# Substitutions in a minibinder against Clostridium SecB

The target is the preprotein translocase subunit SecB from Clostridium, possibly a single domain of it. The binding site spans helical, strand and loop segments. All structures and binding outcomes here are computational predictions, and none comes from an assay.

Target sequence: MADINSTLRFNNYIVENIEFNTNYNYSGEDKKINFSIDNQCDFEENNFILHLGITIFPEAEKNDYPFTMKVRIVGLFEVDSQEDEKNKVYFAEKNSIAILFPYLRALISVYSSNANIGTVILPPINVLKYLEDKKNNKRQKEKGM

Starting binder, 71 residues: SEEEELRELLEQFLIILKHAEKSSKSPREMIERLEITYNYYSNFFNEEQKIELIKLAIEYYEKFLERIKSQ

Structure prediction before any mutation:
């Protein structure tokens, strides 16, 4: 299994952007939650920055969703691993996503409850599996072309 | 498989507990990291398994307390 001796240190996170836009033309038809999650990791020596974002009900007016909500956070991490560079990047990225996503999920609950439209409760999301599946689907589409 | 996914989620939970123990600077920070991690991961597990996650969180909190006490 993955080496757990990695010395990844989570320092803090910063909310980069929160957007909430009500769709006043919403029909009122009950809608199943639709979302997309994205990430980007940037390394600089022993530091790296994880950008983690979610969009709930994208393009609400076009798709007749009650609102569109976007939350993006930036996690600040340090890596002090004696492993080679390839393994260091791999484990830091995966572990940082697993550490940071629970914070993103909590923010969604807090901010949606304050929007007076009911609390958005995401289904249980295995974020690492979601992002891996997203990566594999993109790769297979490119091959199929 | 469902069992393989639960095993991977448990491994993620443990990895996060270990990182929290090594890097937390205060009891308040450690408790916060344990709570937010548990609240997320417990959603994948049944009630008996949730108790085991709590036992693991307590174990790592005790390890954390020993580390800061010896400093």
């Amino acid at each position: 299994m993955a080496d757990i001796n990695s010395t990844l240190r989570f320092n803090n996170y910063i909310v980069e952007n929160i957007e909430f836009n009500t769709n006043y033309n919403y029909s009122g038809e009950d809608k199943k939650i639709n979302f997309s999650i994205d990430n980007q990791c940037d390394f600089e020596e022993n530091n790296f920055i994880l950008h983690l974002g979610i969009t709930i009900f994208p393009e609400a007016e076009k798709n007749d969703y009650p609102f569109t909500m976007k939350v993006r956070i930036v996690g600040l991490f340090e890596v002090d691993s004696q492993e080679d560079e390839k393994n260091k990047v791999y484990f830091a990225e995966k572990n940082s996503i697993a550490i940071l996503f629970p914070y993103l999920r909590a923010l969604i609950s807090v901010y949606s409850s304050n929007a007076n439209i009911g609390t958005v409760i995401l289904p249980p999301i295995n974020v690492l599996k979601y992002l891996e599946d997203k990566k594999n689907n993109k790769r297979q589409k490119e091959k199929g072309m | 498989s469902e069992e393989e996914e639960l095993r991977e989620l448990l491994e993620q939970f443990l990895i996060i507990l270990k990182h929290a123990e090594k890097s937390s600077k205060s009891p308040r920070e450690m408790i916060e990291r344990l709570e937010i991690t548990y609240n997320y991961y417990s959603n994948f597990f049944n009630e008996e398994q949730k108790i085991e996650l709590i036992k693991l969180a307590i174990e790592y909190y005790e390890k954390f307390l020993e580390r800061i006490k010896s400093q």

In the starting model, binder helix 1 runs from the target's Asn126, Leu128 and Lys129, past Ala98 and Ile99, to the strand at Leu8 and Arg9. Helix 2 covers the target's Phe10, Phe101 to Tyr103, Arg105 and Pro124 to Val127. Every substitution is in the binder. Each variant is built on and compared with the baseline, the best design up to that point.

## 1. Leu9Thr, Lys25Met, Glu32Lys and Phe44Leu

Carrying these substitutions, the binder forms a predicted interaction that is much weaker than the baseline's. No reliable pose emerges. In the baseline, Leu9 and Phe44 both rest on target Asn126, and Phe44 also covers Pro124 and Ile125. Smaller side chains may leave this patch exposed. Glu32 only grazes target Tyr103 and loop residue Lys25 has no steady contact, but neither change can be excluded as a cause.

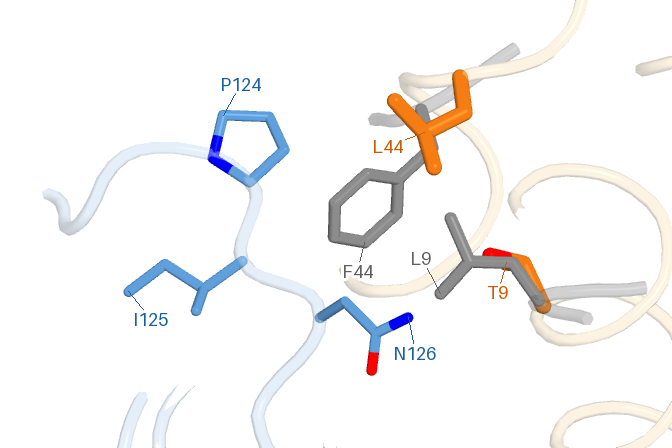
Phe44Leu and Leu9Thr near target Pro124, Ile125 and Asn126, with old side chains gray, new ones orange and target residues blue. Each close-up shows one of several predicted models, with close polar atoms joined by dashes; the text follows the consensus of the predictions, so the two can differ.

## 2. His19Phe, Lys22Tyr, Ile36Val and Tyr40Trp

Under these substitutions, predicted affinity moves downward. Baseline Tyr40 lies against target Phe101, Pro102 and Arg105 and hydrogen-bonds to the backbone of Ile125 and Val127, while His19 bonds to the backbone of target Leu8. Tryptophan lacks tyrosine's hydroxyl and phenylalanine has no polar side-chain atoms, so these bonds may be lost. The model cannot place the variant confidently, leaving this an inference.

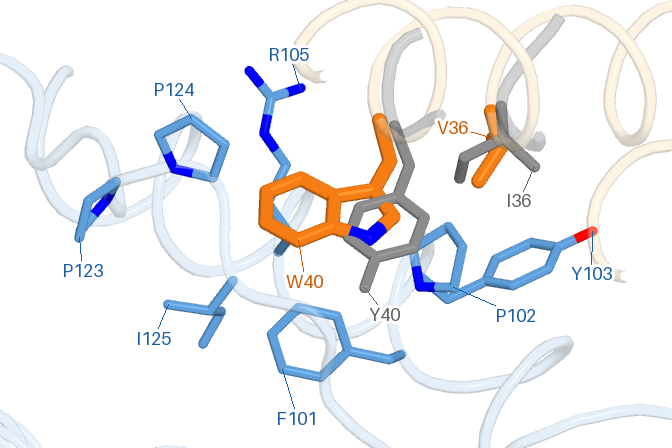
Tyr40Trp and Ile36Val near target Phe101, Pro102, Tyr103, Arg105 and Ile125.

## 3. Lys22Phe

From what the model says, Lys22Phe likely has no appreciable effect on binding. The lysine in helix 1 has no steady partner, whereas the phenylalanine ring lies against target Thr7 and Arg9. The added contact brings no clear benefit, and the baseline keeps lysine.

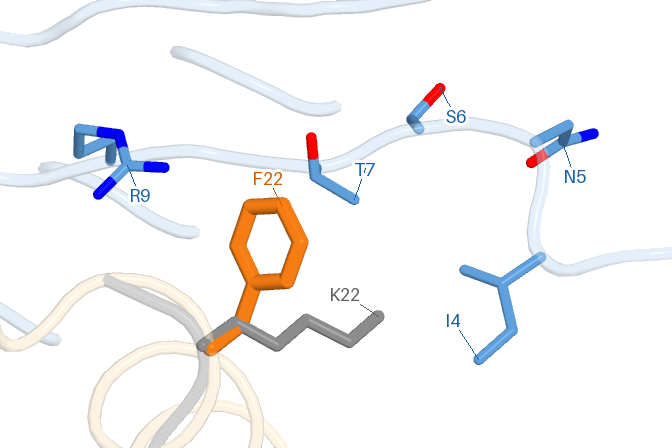
Lys22Phe near target Thr7 and Arg9.

## 4. His19Leu, Lys25Tyr, Ile36Glu and Tyr40Lys

For these substitutions, the model expects binding to fall sharply. The binder's position becomes uncertain. Baseline Ile36 sits on target Pro102 and Tyr103, and Tyr40 shares Pro102. Charged replacements plausibly suit this largely nonpolar surface poorly, since burying a charge means stripping away its water. Leucine also cannot reproduce the side-chain hydrogen bonding of His19.

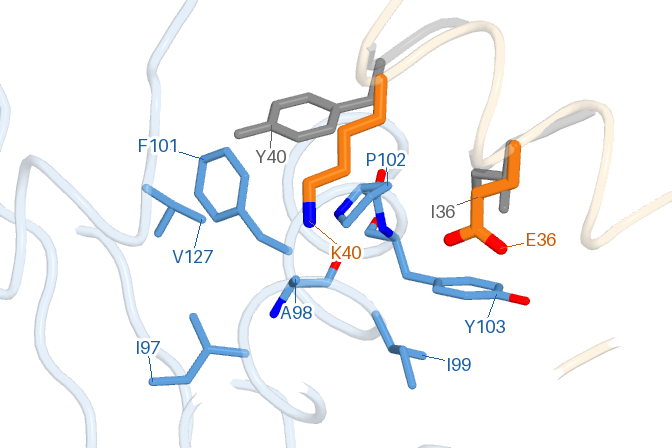
Tyr40Lys and Ile36Glu, laid onto the earlier design's pose, near target Phe101, Pro102, Tyr103 and Val127.

## 5. Glu32Ala

Carrying Glu32Ala, the binder forms a weaker modelled interaction than the baseline does. Glu32, in helix 2, makes only glancing contact with target Tyr103, yet the alanine variant has no dependable pose. So slight a contact does not explain the result.

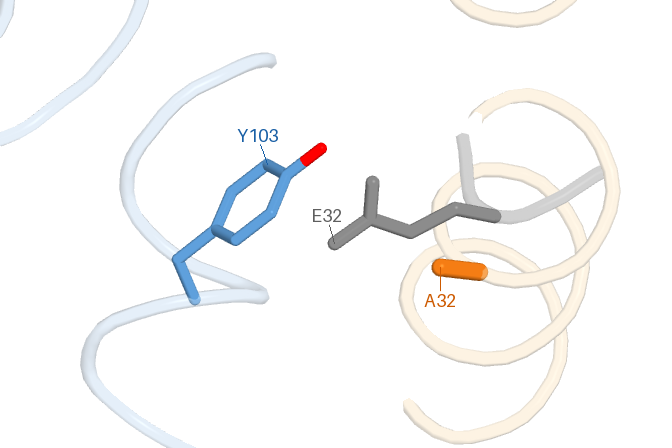
Glu32Ala near target Tyr103.

## 6. His19Ser, Ser23Asp, Arg33Leu and Ile36Val

Under these substitutions, computed affinity moves downward. In the baseline, Ser23 and Arg33 meet the target strand at Arg9 and Phe10 respectively, and His19 meets it at Leu8. Altering them together may unsettle the strand contact, while valine offers less surface to target Pro102 and Tyr103. The variant's pose is unresolved, and no single substitution can be blamed.

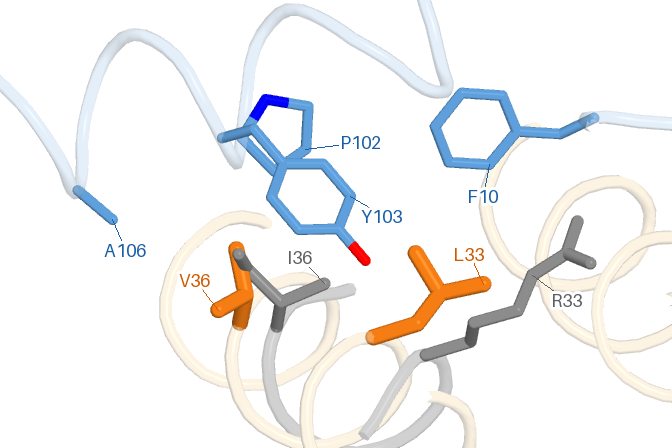
Ile36Val and Arg33Leu near target Phe10, Pro102, Tyr103 and Ala106.

## 7. Lys18Glu

From what the model says, Lys18Glu likely leaves binding about the same. Neither side chain holds a steady contact from this helix 1 position, which may be why reversing the charge matters little in this baseline. Lys18 is retained.

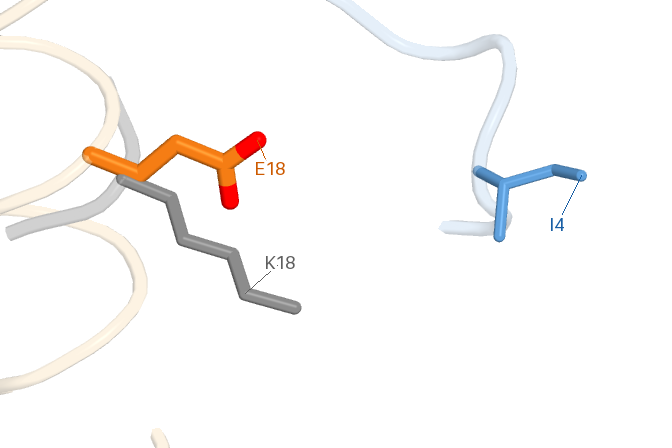
Lys18Glu near target Ile4.

## 8. Leu14Lys

For Leu14Lys, the model expects binding to rise. Neither residue steadily touches the target, so the effect appears indirect. Elsewhere on helix 1, Gln12 gains a hydrogen bond to target Asn95 and contact with Ala98, and His19 reaches target Thr7. A charged side chain may suit this position better than a greasy one and let the helix settle differently. This variant becomes the baseline.

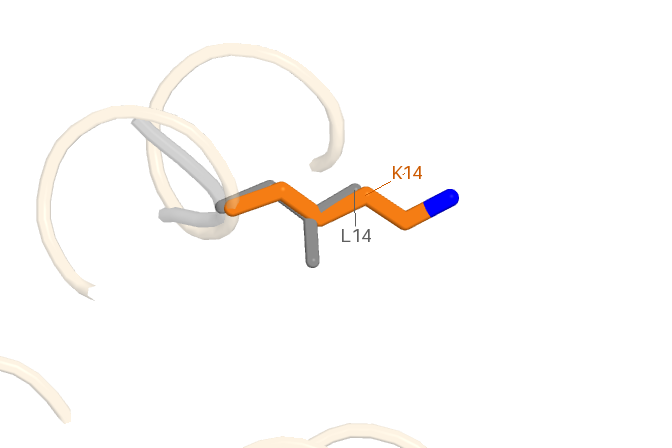
Leu14Lys, with no target residue close enough to be drawn.

## 9. Glu11Phe, Ile16Tyr, Asn43Glu and Phe44Tyr

Carrying these substitutions, the binder is predicted to interact far more weakly than the baseline. No convincing complex is obtained. Baseline Ile16 sits against target Ala98 and Ile99, where a tyrosine may be too bulky. Phe44Tyr adds a hydroxyl at the target's Pro124 to Asn126 loop, which Asn43 also touches, while Glu11 merely brushes target Met1. The individual effects cannot be separated.

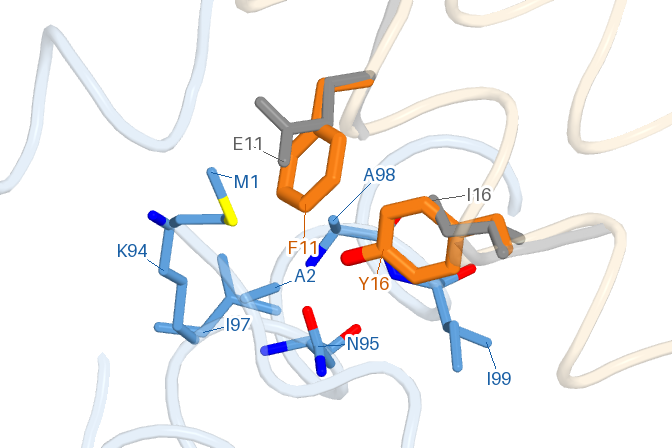
Ile16Tyr and Glu11Phe, laid onto the earlier design's pose, near target Met1, Asn95, Ala98 and Ile99.

## 10. Lys22Phe

Under Lys22Phe, now on the Lys14 baseline, predicted affinity moves downward. The ring again meets target Thr7 and Arg9, where lysine only skims Thr7, and His19 regains target Ile99. However, the Gln12 and His19 contacts gained in variant 8 all disappear. The ring may shift helix 1, costing contacts that the baseline of variant 3 did not have to lose.

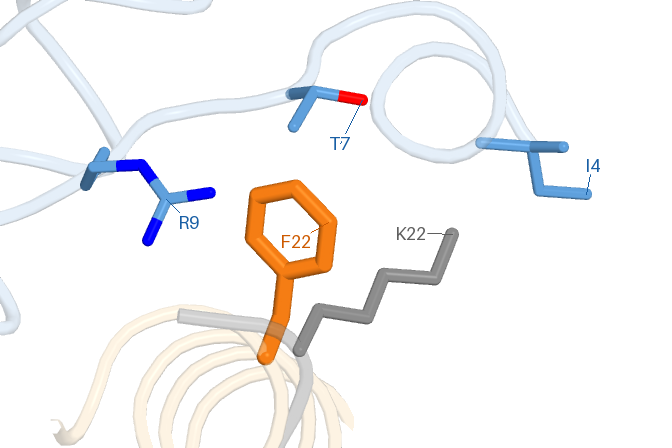
Lys22Phe near target Ile4, Thr7 and Arg9.

## 11. Leu9Asn, Glu11Ile, Gln12Thr and Ile36Val

From what the model says, these substitutions likely diminish binding greatly. The variant lacks a trustworthy pose. Baseline Gln12 hydrogen-bonds to target Asn95 and lies against Ala98 and Leu128, a span that threonine is probably too short to cover. Asparagine would also replace Leu9's nonpolar contact with target Asn126, and valine would trim Ile36's cover of Pro102 and Tyr103.

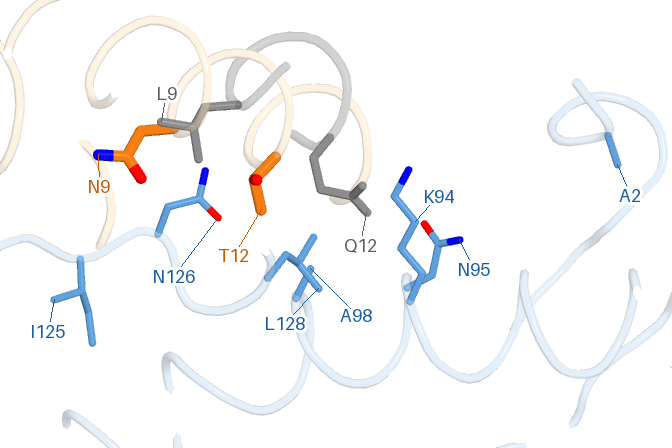
Gln12Thr and Leu9Asn near target Asn95, Ala98, Asn126 and Leu128.

## 12. Thr37Val

For Thr37Val, the model expects binding to fall steeply. Thr37, in helix 2, has no steady target contact, and the variant cannot be docked with confidence, so the contacts offer no explanation. Valine has nearly the same shape but no hydroxyl, which suggests that the hydroxyl may support the binder's own structure.

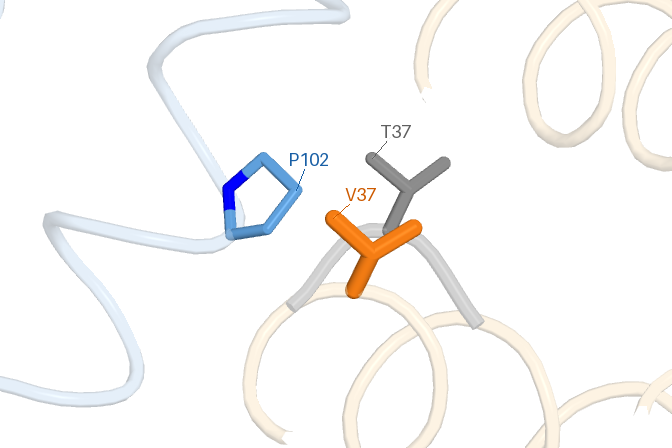
Thr37Val near target Pro102.

## 13. His19Ser, Lys22Phe, Ser26Asp and Asn43Glu

Carrying these substitutions, the binder forms a predicted interaction that is much stronger than the baseline's. Ser19 keeps the hydrogen bond to the backbone of target Leu8 with less bulk. Phe22 lies along target Thr7, Leu8 and Arg9, and its backbone bonds to Arg9. Glu43 keeps the contact with target Pro124 and adds a salt bridge to Arg105. Loop position 26 remains without a steady partner.

Binder Ile15 also gains target Asp3, Phe91 and Asn95, while Leu9 loses Asn126 and Gln12 loses Asn95 and Ala98. The smaller Ser19 may make room for Phe22, but no substitution earns the credit alone: Lys22Phe does not help by itself, and His19Ser and Asn43Glu each appear in an earlier, lower-ranked combination. The whole set enters the baseline.

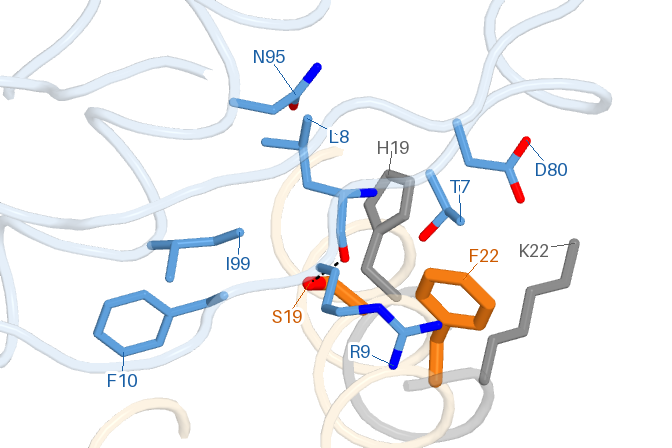
His19Ser and Lys22Phe near target Thr7, Leu8, Arg9 and Ile99.

## 14. Ile16Ala

Under Ile16Ala, modelled affinity moves upward. Isoleucine touches target Ala98 and Ile99, and alanine only Ile99. However, binder Leu9 recovers target Asn126, Gln12 recovers Ala98 and Ser19 reaches Ile99, although Ile15 loses Asp3 and Phe91 and Ser23 loses Arg9. A small side chain may let helix 1 seat more closely, consistent with the decline in variant 9, which includes tyrosine here. Ala16 is carried forward.

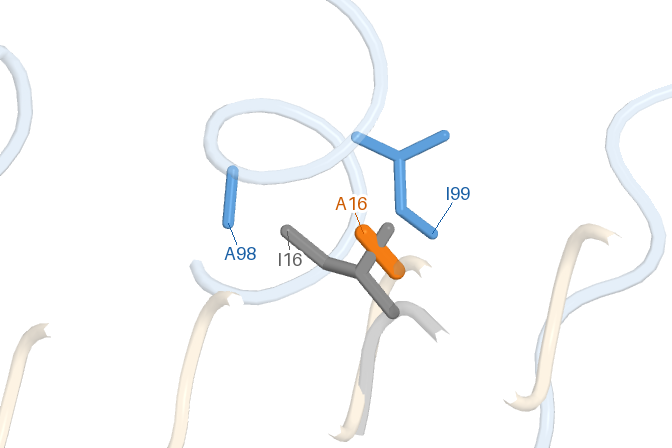
Ile16Ala near target Ala98 and Ile99.

## 15. Glu5Tyr, Leu9Glu, Gln12Gly and Arg33Lys

From what the model says, these substitutions likely diminish binding substantially. No pose is well supported. Baseline Glu5 hydrogen-bonds to target Asn126 and forms a salt bridge with Lys129, which neutral tyrosine cannot do. Glutamate makes position 9 charged, and glycine removes Gln12's contact with target Ala98 and Leu128 and tends to destabilize helices. Lysine may also fail to reproduce Arg33's bond to the backbone of target Phe10. Any of these could contribute.

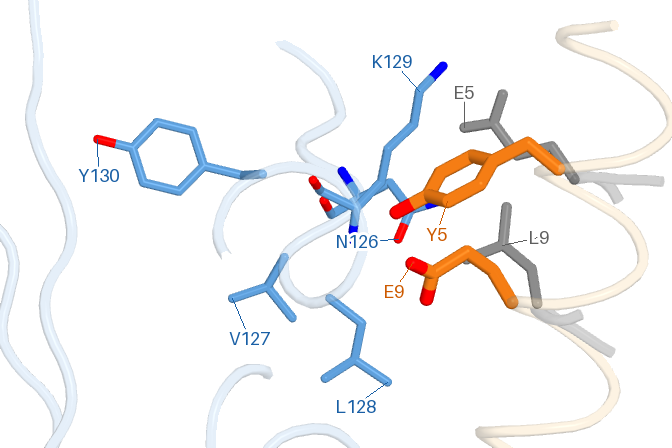
Glu5Tyr and Leu9Glu, laid onto the earlier design's pose, near target Asn126, Leu128 and Lys129.

## 16. Ile15Leu

For Ile15Leu, the model expects binding to hold roughly steady. Leucine keeps the contact with target Asn95 and extends to Phe91 and Ile99, while binder Ala16 loses Ile99. The gain and loss may cancel, and the baseline keeps Ile15.

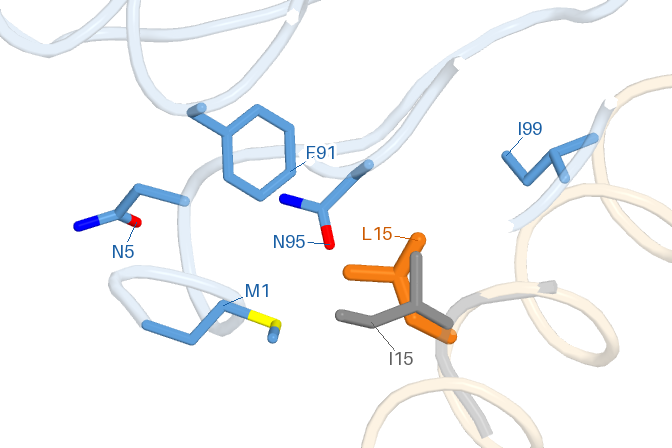
Ile15Leu near target Phe91, Asn95 and Ile99.

## 17. Lys18Leu, Ser19Ile, Ile36Phe and Phe44Tyr

Carrying these substitutions, the binder forms a far weaker computed interaction than the baseline does. Its placement is unreliable. Unlike in variant 7, baseline Lys18 now forms a salt bridge with target Asp3 and a hydrogen bond to Thr7, while Ser19 bonds to the backbone of target Leu8. Nonpolar side chains cannot make such bonds. The larger residues at 36 and 44 may also crowd the target around Pro102 and Pro124.

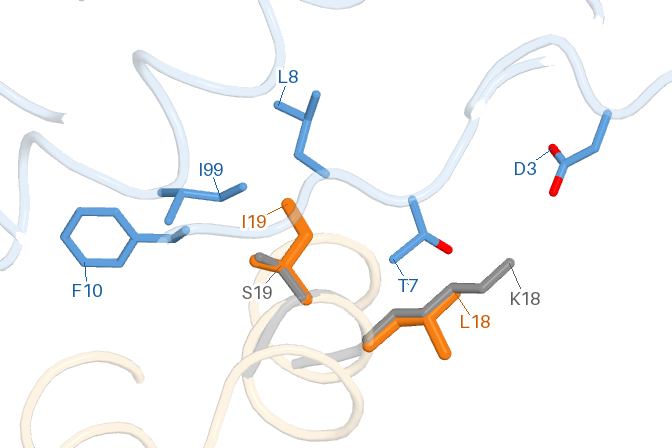
Ser19Ile and Lys18Leu, laid onto the earlier design's pose, near target Asp3, Thr7, Leu8 and Ile99.

## Final design and target preferences

The best design is variant 14, carrying Leu14Lys, Ile16Ala, His19Ser, Lys22Phe, Ser26Asp and Asn43Glu. Its predicted binding is far better than that of the starting binder, and its interface is modelled with confidence.

Final sequence: SEEEELRELLEQFKIALKSAEFSSKDPREMIERLEITYNYYSEFFNEEQKIELIKLAIEYYEKFLERIKSQ

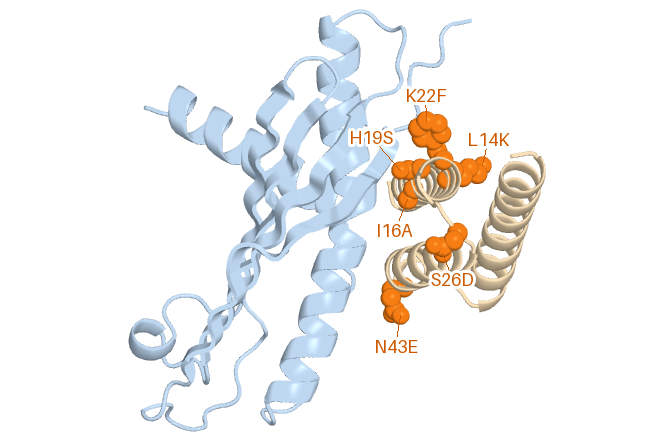
The final complex, with the target pale blue, the binder pale orange and side chains that differ from the start as orange spheres.

On helix 1, the predictions favor Glu5 opposite target Lys129, Leu9 on Asn126 and a long Gln12 across Ala98 and Leu128. Position 15 accepts isoleucine or leucine, position 16 does better with a small residue against target Ile99, and position 14 does better with lysine than leucine. Near the target's strand, the favored arrangement has Lys18 facing Asp3, a small polar Ser19 bonding to the Leu8 backbone, and Ser23 and Arg33 bonding to the Phe10 backbone. Phe22 is favored only in combination with the other changes of variant 13.

On helix 2, the predictions favor nonpolar Ile36 on target Pro102 and Tyr103, and Phe44 on Pro124 to Asn126. Tyr40 combines aromatic packing with hydrogen bonds to the target backbone, and Tyr41 bonds to the backbone of target Ala98. Glu43 rests on target Pro124, although its salt bridge to Arg105 is absent from the final model.

The predictions argue against Glu32Ala and Thr37Val, despite little direct contact at either position. On the less certain evidence of combined substitutions, they also disfavor charge at 36 and 40, bulk at 16, nonpolar residues at 19, and replacing Leu9, Gln12 or Phe44.